# Designing a minibinder for a DNA alkylation repair protein

The target is a DNA alkylation repair protein from Pseudomonadota.

Target sequence: MTPEAYVGHVRHALQPLADPAAAARMRAYMRDQFPFLGIPTPARRRALRALPTVPWRDREWVAVAQRLWREPEREYRYAAADLLRKYAKRFDPAHIAPILALAQAEPWWDTVDSLAVTIGTVIARERKTGADAQARADAWIEHRSPWVRRIAMLHQLGWRLETDEARLFRYARTLAPESDVFVRKAIGWALRDYAHWNPAAVSAFLAAHRDHLSALTVREARKHLEA

Starting binder sequence: MSEGKAETILAGGKLTLKASNGKVTIKIVSDDYPIDADFELTNKSDEDATIKITLEGDPKLPKELTVPAKKKAEVAVLASGSDVLVQEVIV

This is the structural model for those sequences.
Amino acid sequence: MTPEAYVGHVRHALQPLADPAAAARMRAYMRDQFPFLGIPTPARRRALRALPTVPWRDREWVAVAQRLWREPEREYRYAAADLLRKYAKRFDPAHIAPILALAQAEPWWDTVDSLAVTIGTVIARERKTGADAQARADAWIEHRSPWVRRIAMLHQLGWRLETDEARLFRYARTLAPESDVFVRKAIGWALRDYAHWNPAAVSAFLAAHRDHLSALTVREARKHLEA
Amino acid sequence: MSEGKAETILAGGKLTLKASNGKVTIKIVSDDYPIDADFELTNKSDEDATIKITLEGDPKLPKELTVPAKKKAEVAVLASGSDVLVQEVIV
């Protein structure tokens, strides 16, 4: 099985599931930026689960994702993102750069957020070796792309008690002046996620910085805290 | 499920079932849920259940589906950190 042949299996599995009426609704939901096949997520994931099992570690999955990213219909990117996330714990950190490049190709939250979680999984594993794995995220918080800055803000999603709290709050402060709605939402989301694991620290952070955070960010960040 | 409400934490998102009649239960399906709210609805009752799904901050995604009597339905919503509210509609 080659990456090219696997991509052929993906195309063969997904193309019969196309639904033009659903595609029109999905396209509208993404502000008419991308074409869609019209495949709901449960159907897409069932089709992917039926594909052959292959003994690939990492680079072949990245190659599959890069080829699927060339397809115009957005569900091929969702399939690629699902495969990358499924195998992310096996990835050599050298694959972070090509995955970050995928995130910047026709970016929107639908692909960017999934890849942020994948990148975060690779970084979390690299951290356990004693490496300064989050140094690259420190550079991304200053990146020209708001989507790369969003990835930096979100890369600790789901880390729970392993979250680098000081870094999380530093990124929130650094990004606080930004007007980009997707950056503002990312700050709020990351803080809300961490608030489940250290609500006192997030409450204190919001109290100390609410005049510098957007109303949107504050509302999102405190949504699951006690009122 | 307590008092017609179920909460599940999805990477800072919240999945809530408001089951006024108790016909339907929810099970989280996916371990990789931070991006999608991926769940299974089970209707154990003898009547069809109409379910309304609301995504906070997206007024264009209220979705209704019917879970037939004694059947299951799988649902995935691209939530991306937004709260997902799943409500049994009383007819």
């Amino acid at each position: 099985m080659t990456p090219e042949a696997y991509v052929g299996h993906v195309r063969h599995a997904l193309q019969p599931l196309a639904d033009p009426a659903a595609a029109a609704r999905m396209r509208a939901y993404m502000r008419d930026q991308f074409p869609f096949l019209g495949i709901p997520t449960p159907a897409r994931r069932r089709a992917l689960r039926a594909l052959p099992t292959v003994p690939w570690r990492d680079r072949e999955w990245v190659a599959v994702a890069q080829r699927l990213w060339r397809e115009p219909e957005r569900e091929y990117r969702y399939a690629a993102a699902d495969l990358l996330r499924k195998y992310a714990k096996r990835f050599d950190p050298a694959h972070i750069a090509p995955i970050l490049a995928l995130a910047q190709a026709e970016p929107w939250w639908d692909t960017v957020d999934s890849l942020a979680v994948t990148i975060g999984t690779v970084i979390a594993r690299e951290r356990k070796t004693g490496a300064d794995a989050q140094a690259r995220a420190d550079a991304w918080i200053e990146h020209r792309s708001p989507w790369v800055r969003r990835i930096a803000m979100l890369h600790q999603l789901g880390w729970r008690l392993e979250t680098d709290e000081a870094r999380l709050f530093r990124y929130a402060r650094t990004l606080a002046p930004e007007s980009d709605v997707f950056v503002r939402k990312a700050i709020g989301w990351a803080l809300r996620d961490y608030a489940h694991w250290n609500p006192a620290a997030v409450s204190a952070f919001l109290a100390a910085h609410r005049d510098h955070l957007s109303a949107l960010t504050v509302r999102e960040a405190r949504k699951h805290l006690e009122a | 499920m307590s008092e017609g409400k179920a909460e599940t934490i999805l990477a800072g998102g919240k999945l809530t079932l408001k089951a006024s009649n108790g016909k339907v239960t929810i099970k989280i399906v996916s371990d990789d849920y931070p991006i999608d709210a991926d769940f299974e609805l089970t209707n154990k009752s003898d009547e069809d259940a109409t379910i309304k799904i609301t995504l906070e901050g997206d007024p264009k995604l209220p979705k209704e589906l019917t879970v037939p009597a004694k059947k299951k339905a799988e649902v995935a919503v691209l939530a991306s950190g937004s709260d997902v509210l799943v409500q049994e509609v009383i007819v």

However plausible they seem, all structures and binding effects here are computed rather than measured.

1. What does K14H do in the binder's second strand? Result: It is predicted to be harmful and is dropped. Lys14 rests against the target's His224, while the histidine variant cannot be placed reliably on the target. A shorter, mostly neutral side chain may be a poor substitute for lysine here.

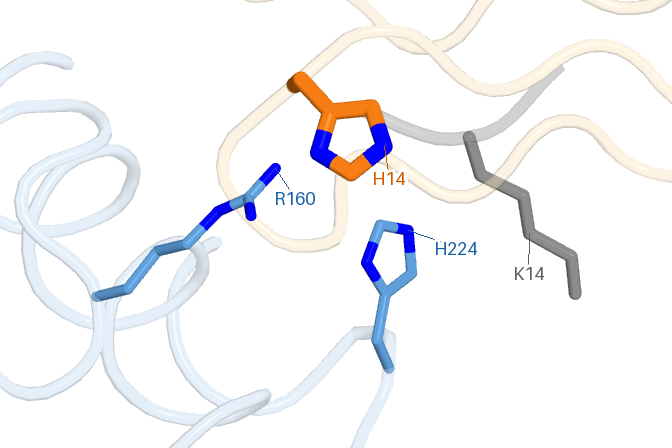
K14H overlaid on the earlier design's pose, with the old side chain in gray, the new one in orange and target residues Arg160 and His224 in blue. Throughout, dashed lines are the polar contacts of just the one model drawn; the description keeps to bonds found in a majority of the models.

2. How does the loop mutation G81N fare? Result: It is predicted to diminish binding, so glycine stays. The Gly81 backbone hydrogen-bonds to the target's Arg192, and with asparagine no dependable pose emerges. The loop may need glycine's small size or flexibility.

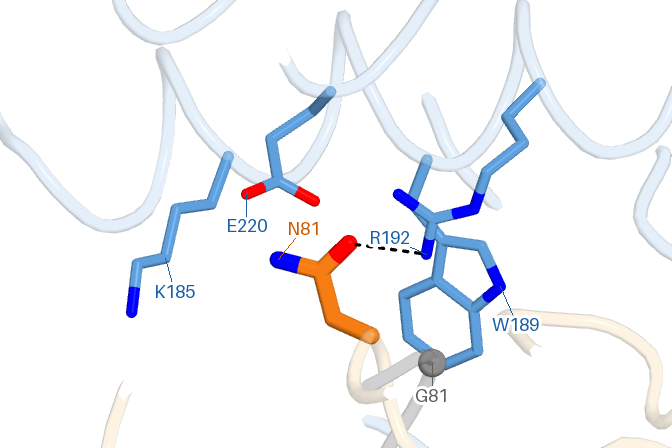
G81N with target residues Lys185, Trp189, Arg192 and Glu220.

3. What happens when D58G removes a loop side chain? Result: The change is predicted to be harmless, but brings no gain and is not kept. Asp58's hydrogen bond to the target's Tyr29 disappears. In possible compensation, binder Pro59 meets Tyr29, Pro34 meets target Leu157, and Asp83 forms a salt bridge with target Lys223.

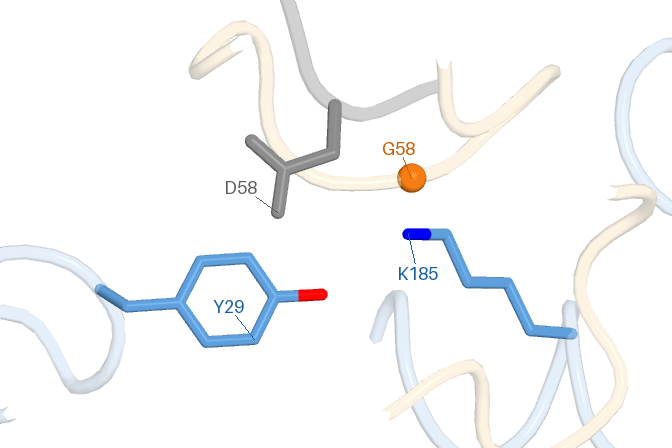
D58G with target residues Tyr29 and Lys185.

4. Does V89L, in strand 8, make a difference? Result: It is predicted to be helpful and enters the working design. Neither valine nor the longer leucine holds a consistent contact with the target in this comparison, so the contacts leave the gain unexplained.

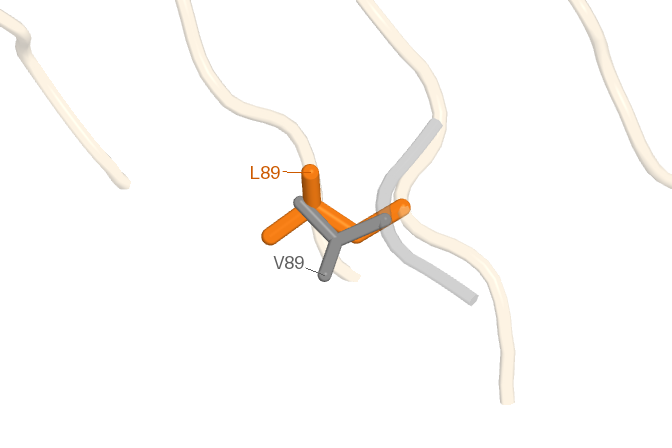
V89L, with no target residue near enough to show.

5. What about L61M, which exchanges hydrophobic side chains in a loop? Result: Predicted binding diminishes, and leucine remains. Leu61 lies against the target's Tyr29, a contact methionine does not maintain, and binder Asp83 also stops packing against target His224. Branched leucine may fit the aromatic ring better.

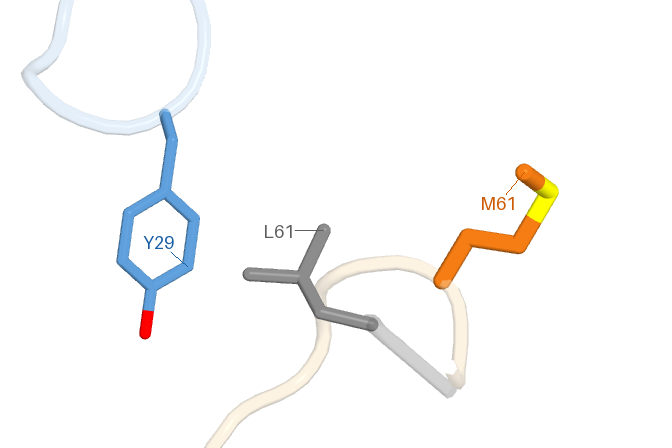
L61M with target residue Tyr29.

6. What follows when I9E puts a charge in strand 1? Result: The mutation is predicted to boost binding and is carried forward. Ile9 packs against the target's His196, whereas Glu9 only grazes His196 and Arg160. The binder shifts: its Ala11 backbone bond moves from target Trp189 to Arg192, and its Gly12 backbone bonds to target His224 while releasing Arg192 and Asp193. Binder Asp36 gains a salt bridge with target Arg85. The benefit may come from this resettling, or from having an acid near Arg160.

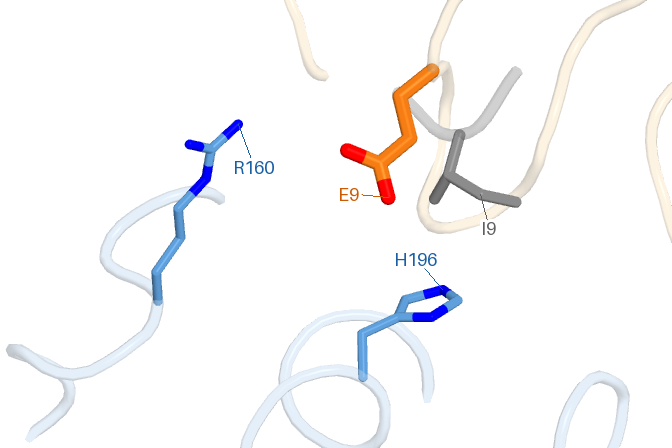
I9E with target residues Arg160 and His196.

7. How does the reversal E9I do alongside V75T in strand 7? Result: The pair is predicted to be harmful, and neither is kept. Ile9 returns to the target's His196, while binder residue 75 only brushes target Pro42 either way. Losing Glu9 is a likely cause given variant 6, but threonine's share cannot be separated.

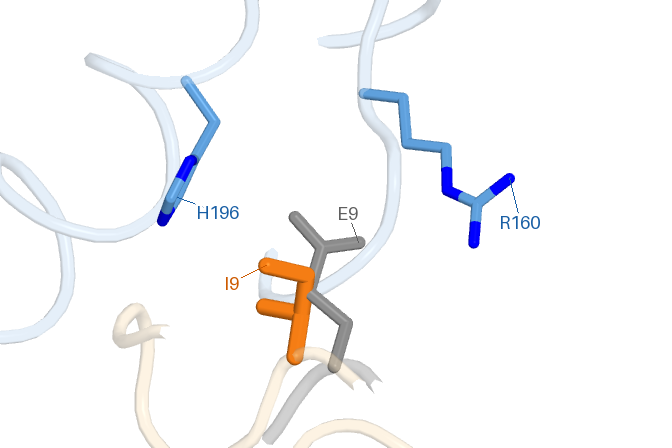
E9I with target residues Arg160 and His196.

8. What is the effect of E74W in strand 7? Result: It is predicted to diminish binding sharply and is discarded. Glu74 sits against the target's Pro42 and forms a salt bridge with its Arg46, while the variant has no trustworthy pose. Bulky, neutral tryptophan cannot replace that charge pairing, which probably matters here.

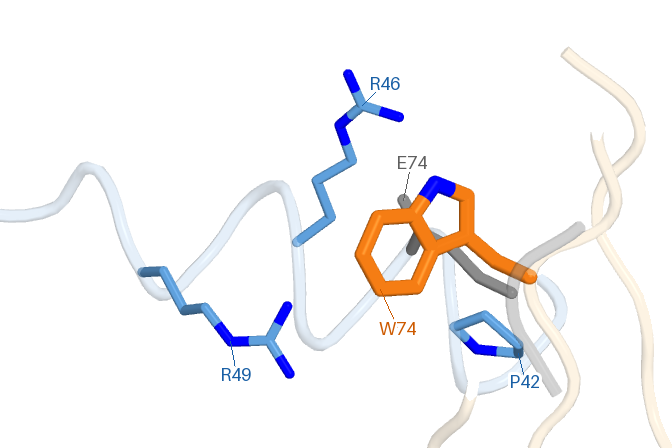
E74W with target residues Pro42, Arg46 and Arg49.

9. Further along that strand, what does A79Y do? Result: This mutation is predicted to be very harmful, so alanine stays. Ala79 lightly touches the target's Trp189, and tyrosine only skims its Arg192 and Lys223. The pose shifts, and the backbone bonds from binder Ala11 and Gly12 to target Arg192 and His224 are lost as binder Asp31 takes over those partners. The large ring may push the binder out of position.

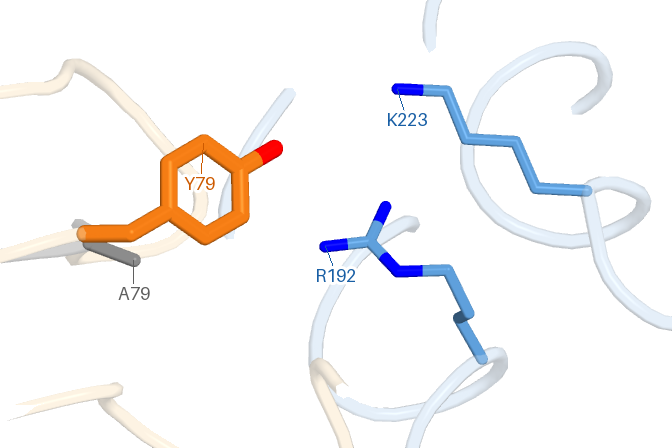
A79Y with target residues Arg192 and Lys223.

10. How does Y33H, a smaller ring in a loop, compare? Result: Predicted binding gets a boost, and His33 joins the working design. Tyr33 contacts the target's Gly158 and hydrogen-bonds to its Asp193, whereas histidine packs against and hydrogen-bonds to target Arg85. Binder Gly81 also regains its backbone bond to target Arg192, suggesting that the smaller ring lets the binder settle better.

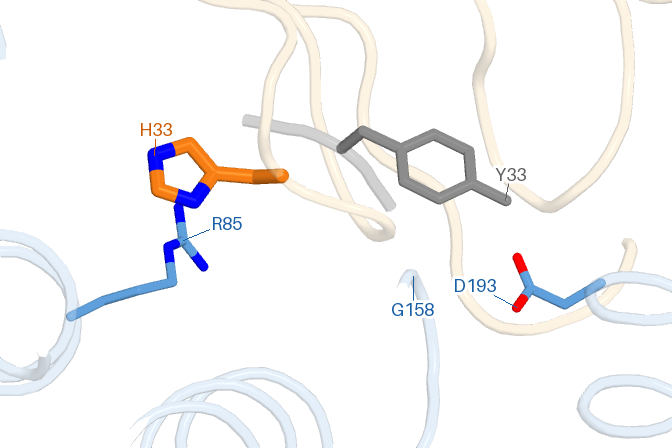
Y33H with target residues Arg85, Gly158 and Asp193.

11. What if S80G strips a side chain from strand 7? Result: The effect is predicted to be neutral, and the working design keeps serine. Ser80 packs against the target's Trp109 and hydrogen-bonds to its Asp113, while glycine hardly reaches the target. New packing of binder Ala79 on target Trp189 and binder Leu85 on target Tyr29 may offset the loss.

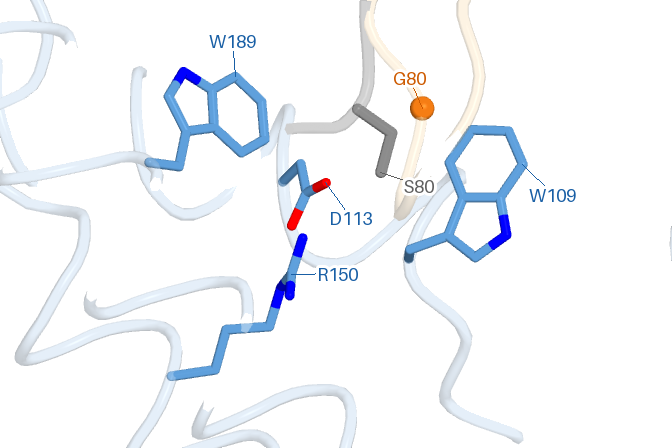
S80G with target residues Trp109, Asp113, Arg150 and Trp189.

12. What comes of removing a charge from strand 4 with D38S? Result: It is predicted to be harmless, with no advantage, and is not adopted. Asp38's packing and salt bridge with the target's Arg45 give way to a serine hydrogen bond with the same residue. A small polar partner appears to be enough.

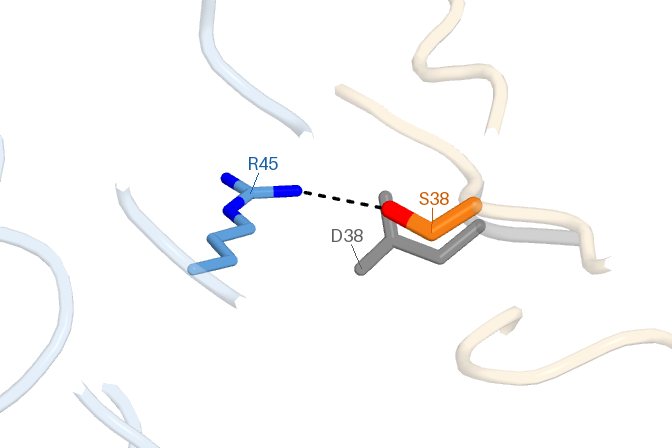
D38S with target residue Arg45.

13. How do A11S in a loop and L78M in strand 7 perform together? Result: They are predicted to be helpful, and both are carried forward. Ser11 keeps the backbone bond to the target's Arg192, and its hydroxyl adds hydrogen bonds to target Trp189 and Arg192. Met78 rests on target Thr41, as leucine does. The new bonds are a plausible explanation, but neither mutation is tested alone.

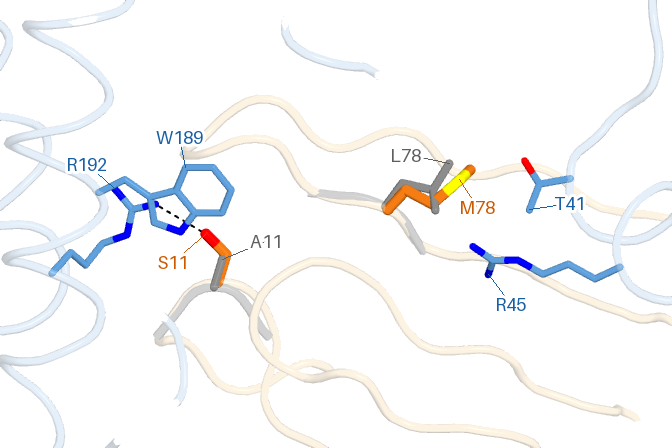
A11S and L78M with target residues Thr41, Arg45, Trp189 and Arg192.

14. What does an acid do in strand 7, as A79E? Result: Predicted binding is about unchanged, so alanine remains. Glutamate packs more fully against the target's Trp189 and forms a salt bridge with its Arg192, but also approaches the like-charged target Glu220. Meanwhile, binder Ser11 loses its side-chain bond to Arg192, and binder Asp32 its salt bridge to target Arg85. Gains and losses seem to cancel.

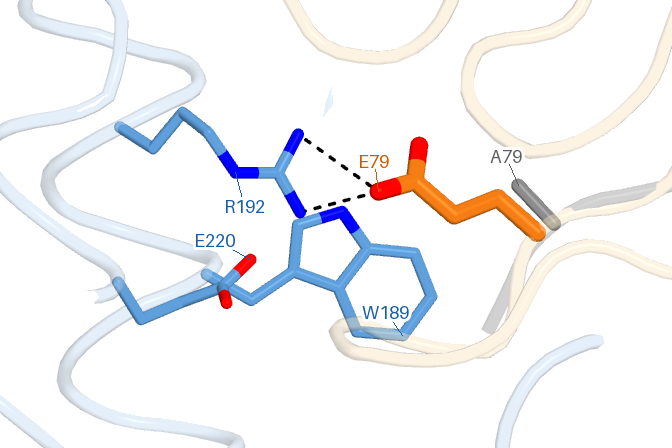
A79E with target residues Trp189, Arg192 and Glu220.

15. What happens when G12I adds a branched side chain to a loop? Result: Binding is predicted to diminish greatly, and glycine is retained. Gly12's backbone bonds to the target's His224, while Ile12 makes no lasting contact. Binder Ser11 also loses its bond to target Trp189, and binder Glu9 its salt bridge to target Arg160. Isoleucine probably disturbs the loop's shape or its close approach.

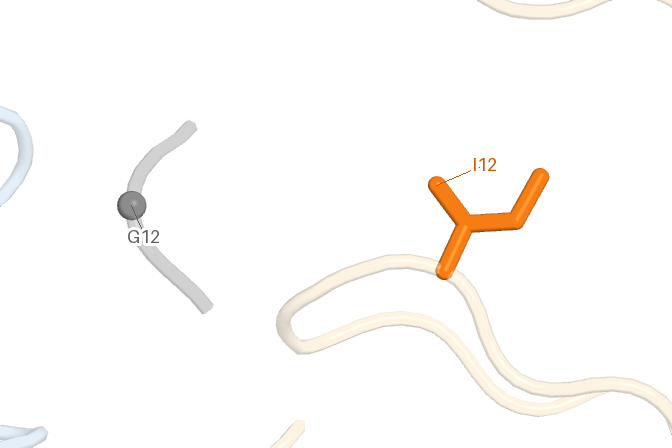
G12I, with the old binder overlaid on the new pose and no target residue near enough to show.

16. How does D38Y fare in strand 4? Result: It is predicted to be harmful and is left out. Tyrosine gives up the salt bridge to the target's Arg45, though it packs against target Pro42 and Arg45 and hydrogen-bonds to target Arg49 and the Pro42 backbone. Elsewhere, binder Asp32 switches from target Arg85 to Arg160, and binder Ser80 loses its bond to target Asp113. Since uncharged serine is tolerated here, bulk is a likelier cause than lost charge.

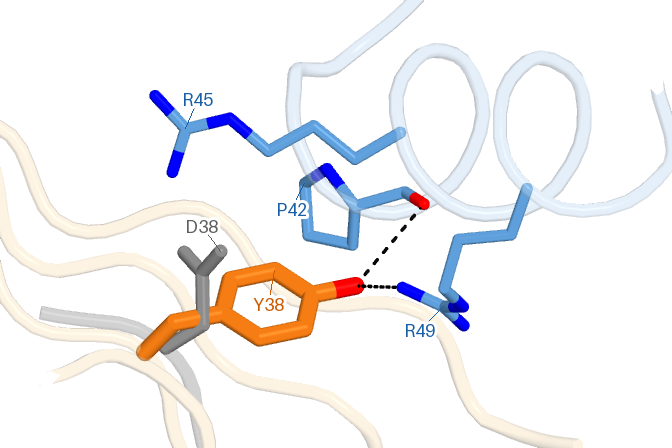
D38Y with target residues Pro42, Arg45 and Arg49.

The best design overall carries I9E, A11S, Y33H, L78M and V89L. It is predicted to bind far better than the starting binder, with a confidently modelled interface.

Final binder sequence: MSEGKAETELSGGKLTLKASNGKVTIKIVSDDHPIDADFELTNKSDEDATIKITLEGDPKLPKELTVPAKKKAEVAVMASGSDVLVQELIV

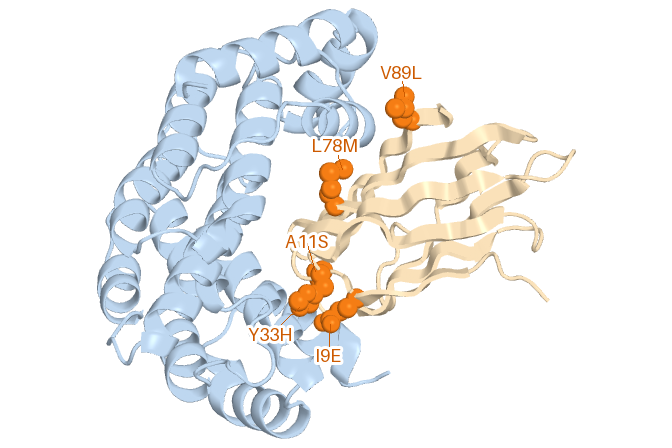
The final complex, with the target in pale blue, the binder in pale orange and side chains that differ from the start as orange spheres.

What does this target want from a binder? The predictions favor acids facing its arginines. In the final model, binder Glu9 pairs with target Arg160, Asp32 with Arg85, Asp36 with Arg45 and Arg85, Asp38 with Arg45, and Glu74 with Arg46 and Arg49. Serine serves about equally well at position 38.

Near the target's Trp189, Arg192 and His224, the predictions favor small binder residues that bond through a backbone or hydroxyl: Ser11, Gly12 and Gly81. Nonpolar packing comes from binder Pro34 and Ile35 around target Val117, and from binder Ala76, Met78 and Leu89 along target Thr41 to Ala43. Histidine is preferred to tyrosine at binder position 33, though its partners vary, ending as target Gly158 and Arg160.

The predictions argue against enlarging the binder's Gly12 or Gly81, placing large aromatic rings at positions 38, 74 or 79, and trading Lys14 for histidine or Leu61 for methionine. They favor new contacts that preserve the rest of the interface, since a local gain can come with losses elsewhere.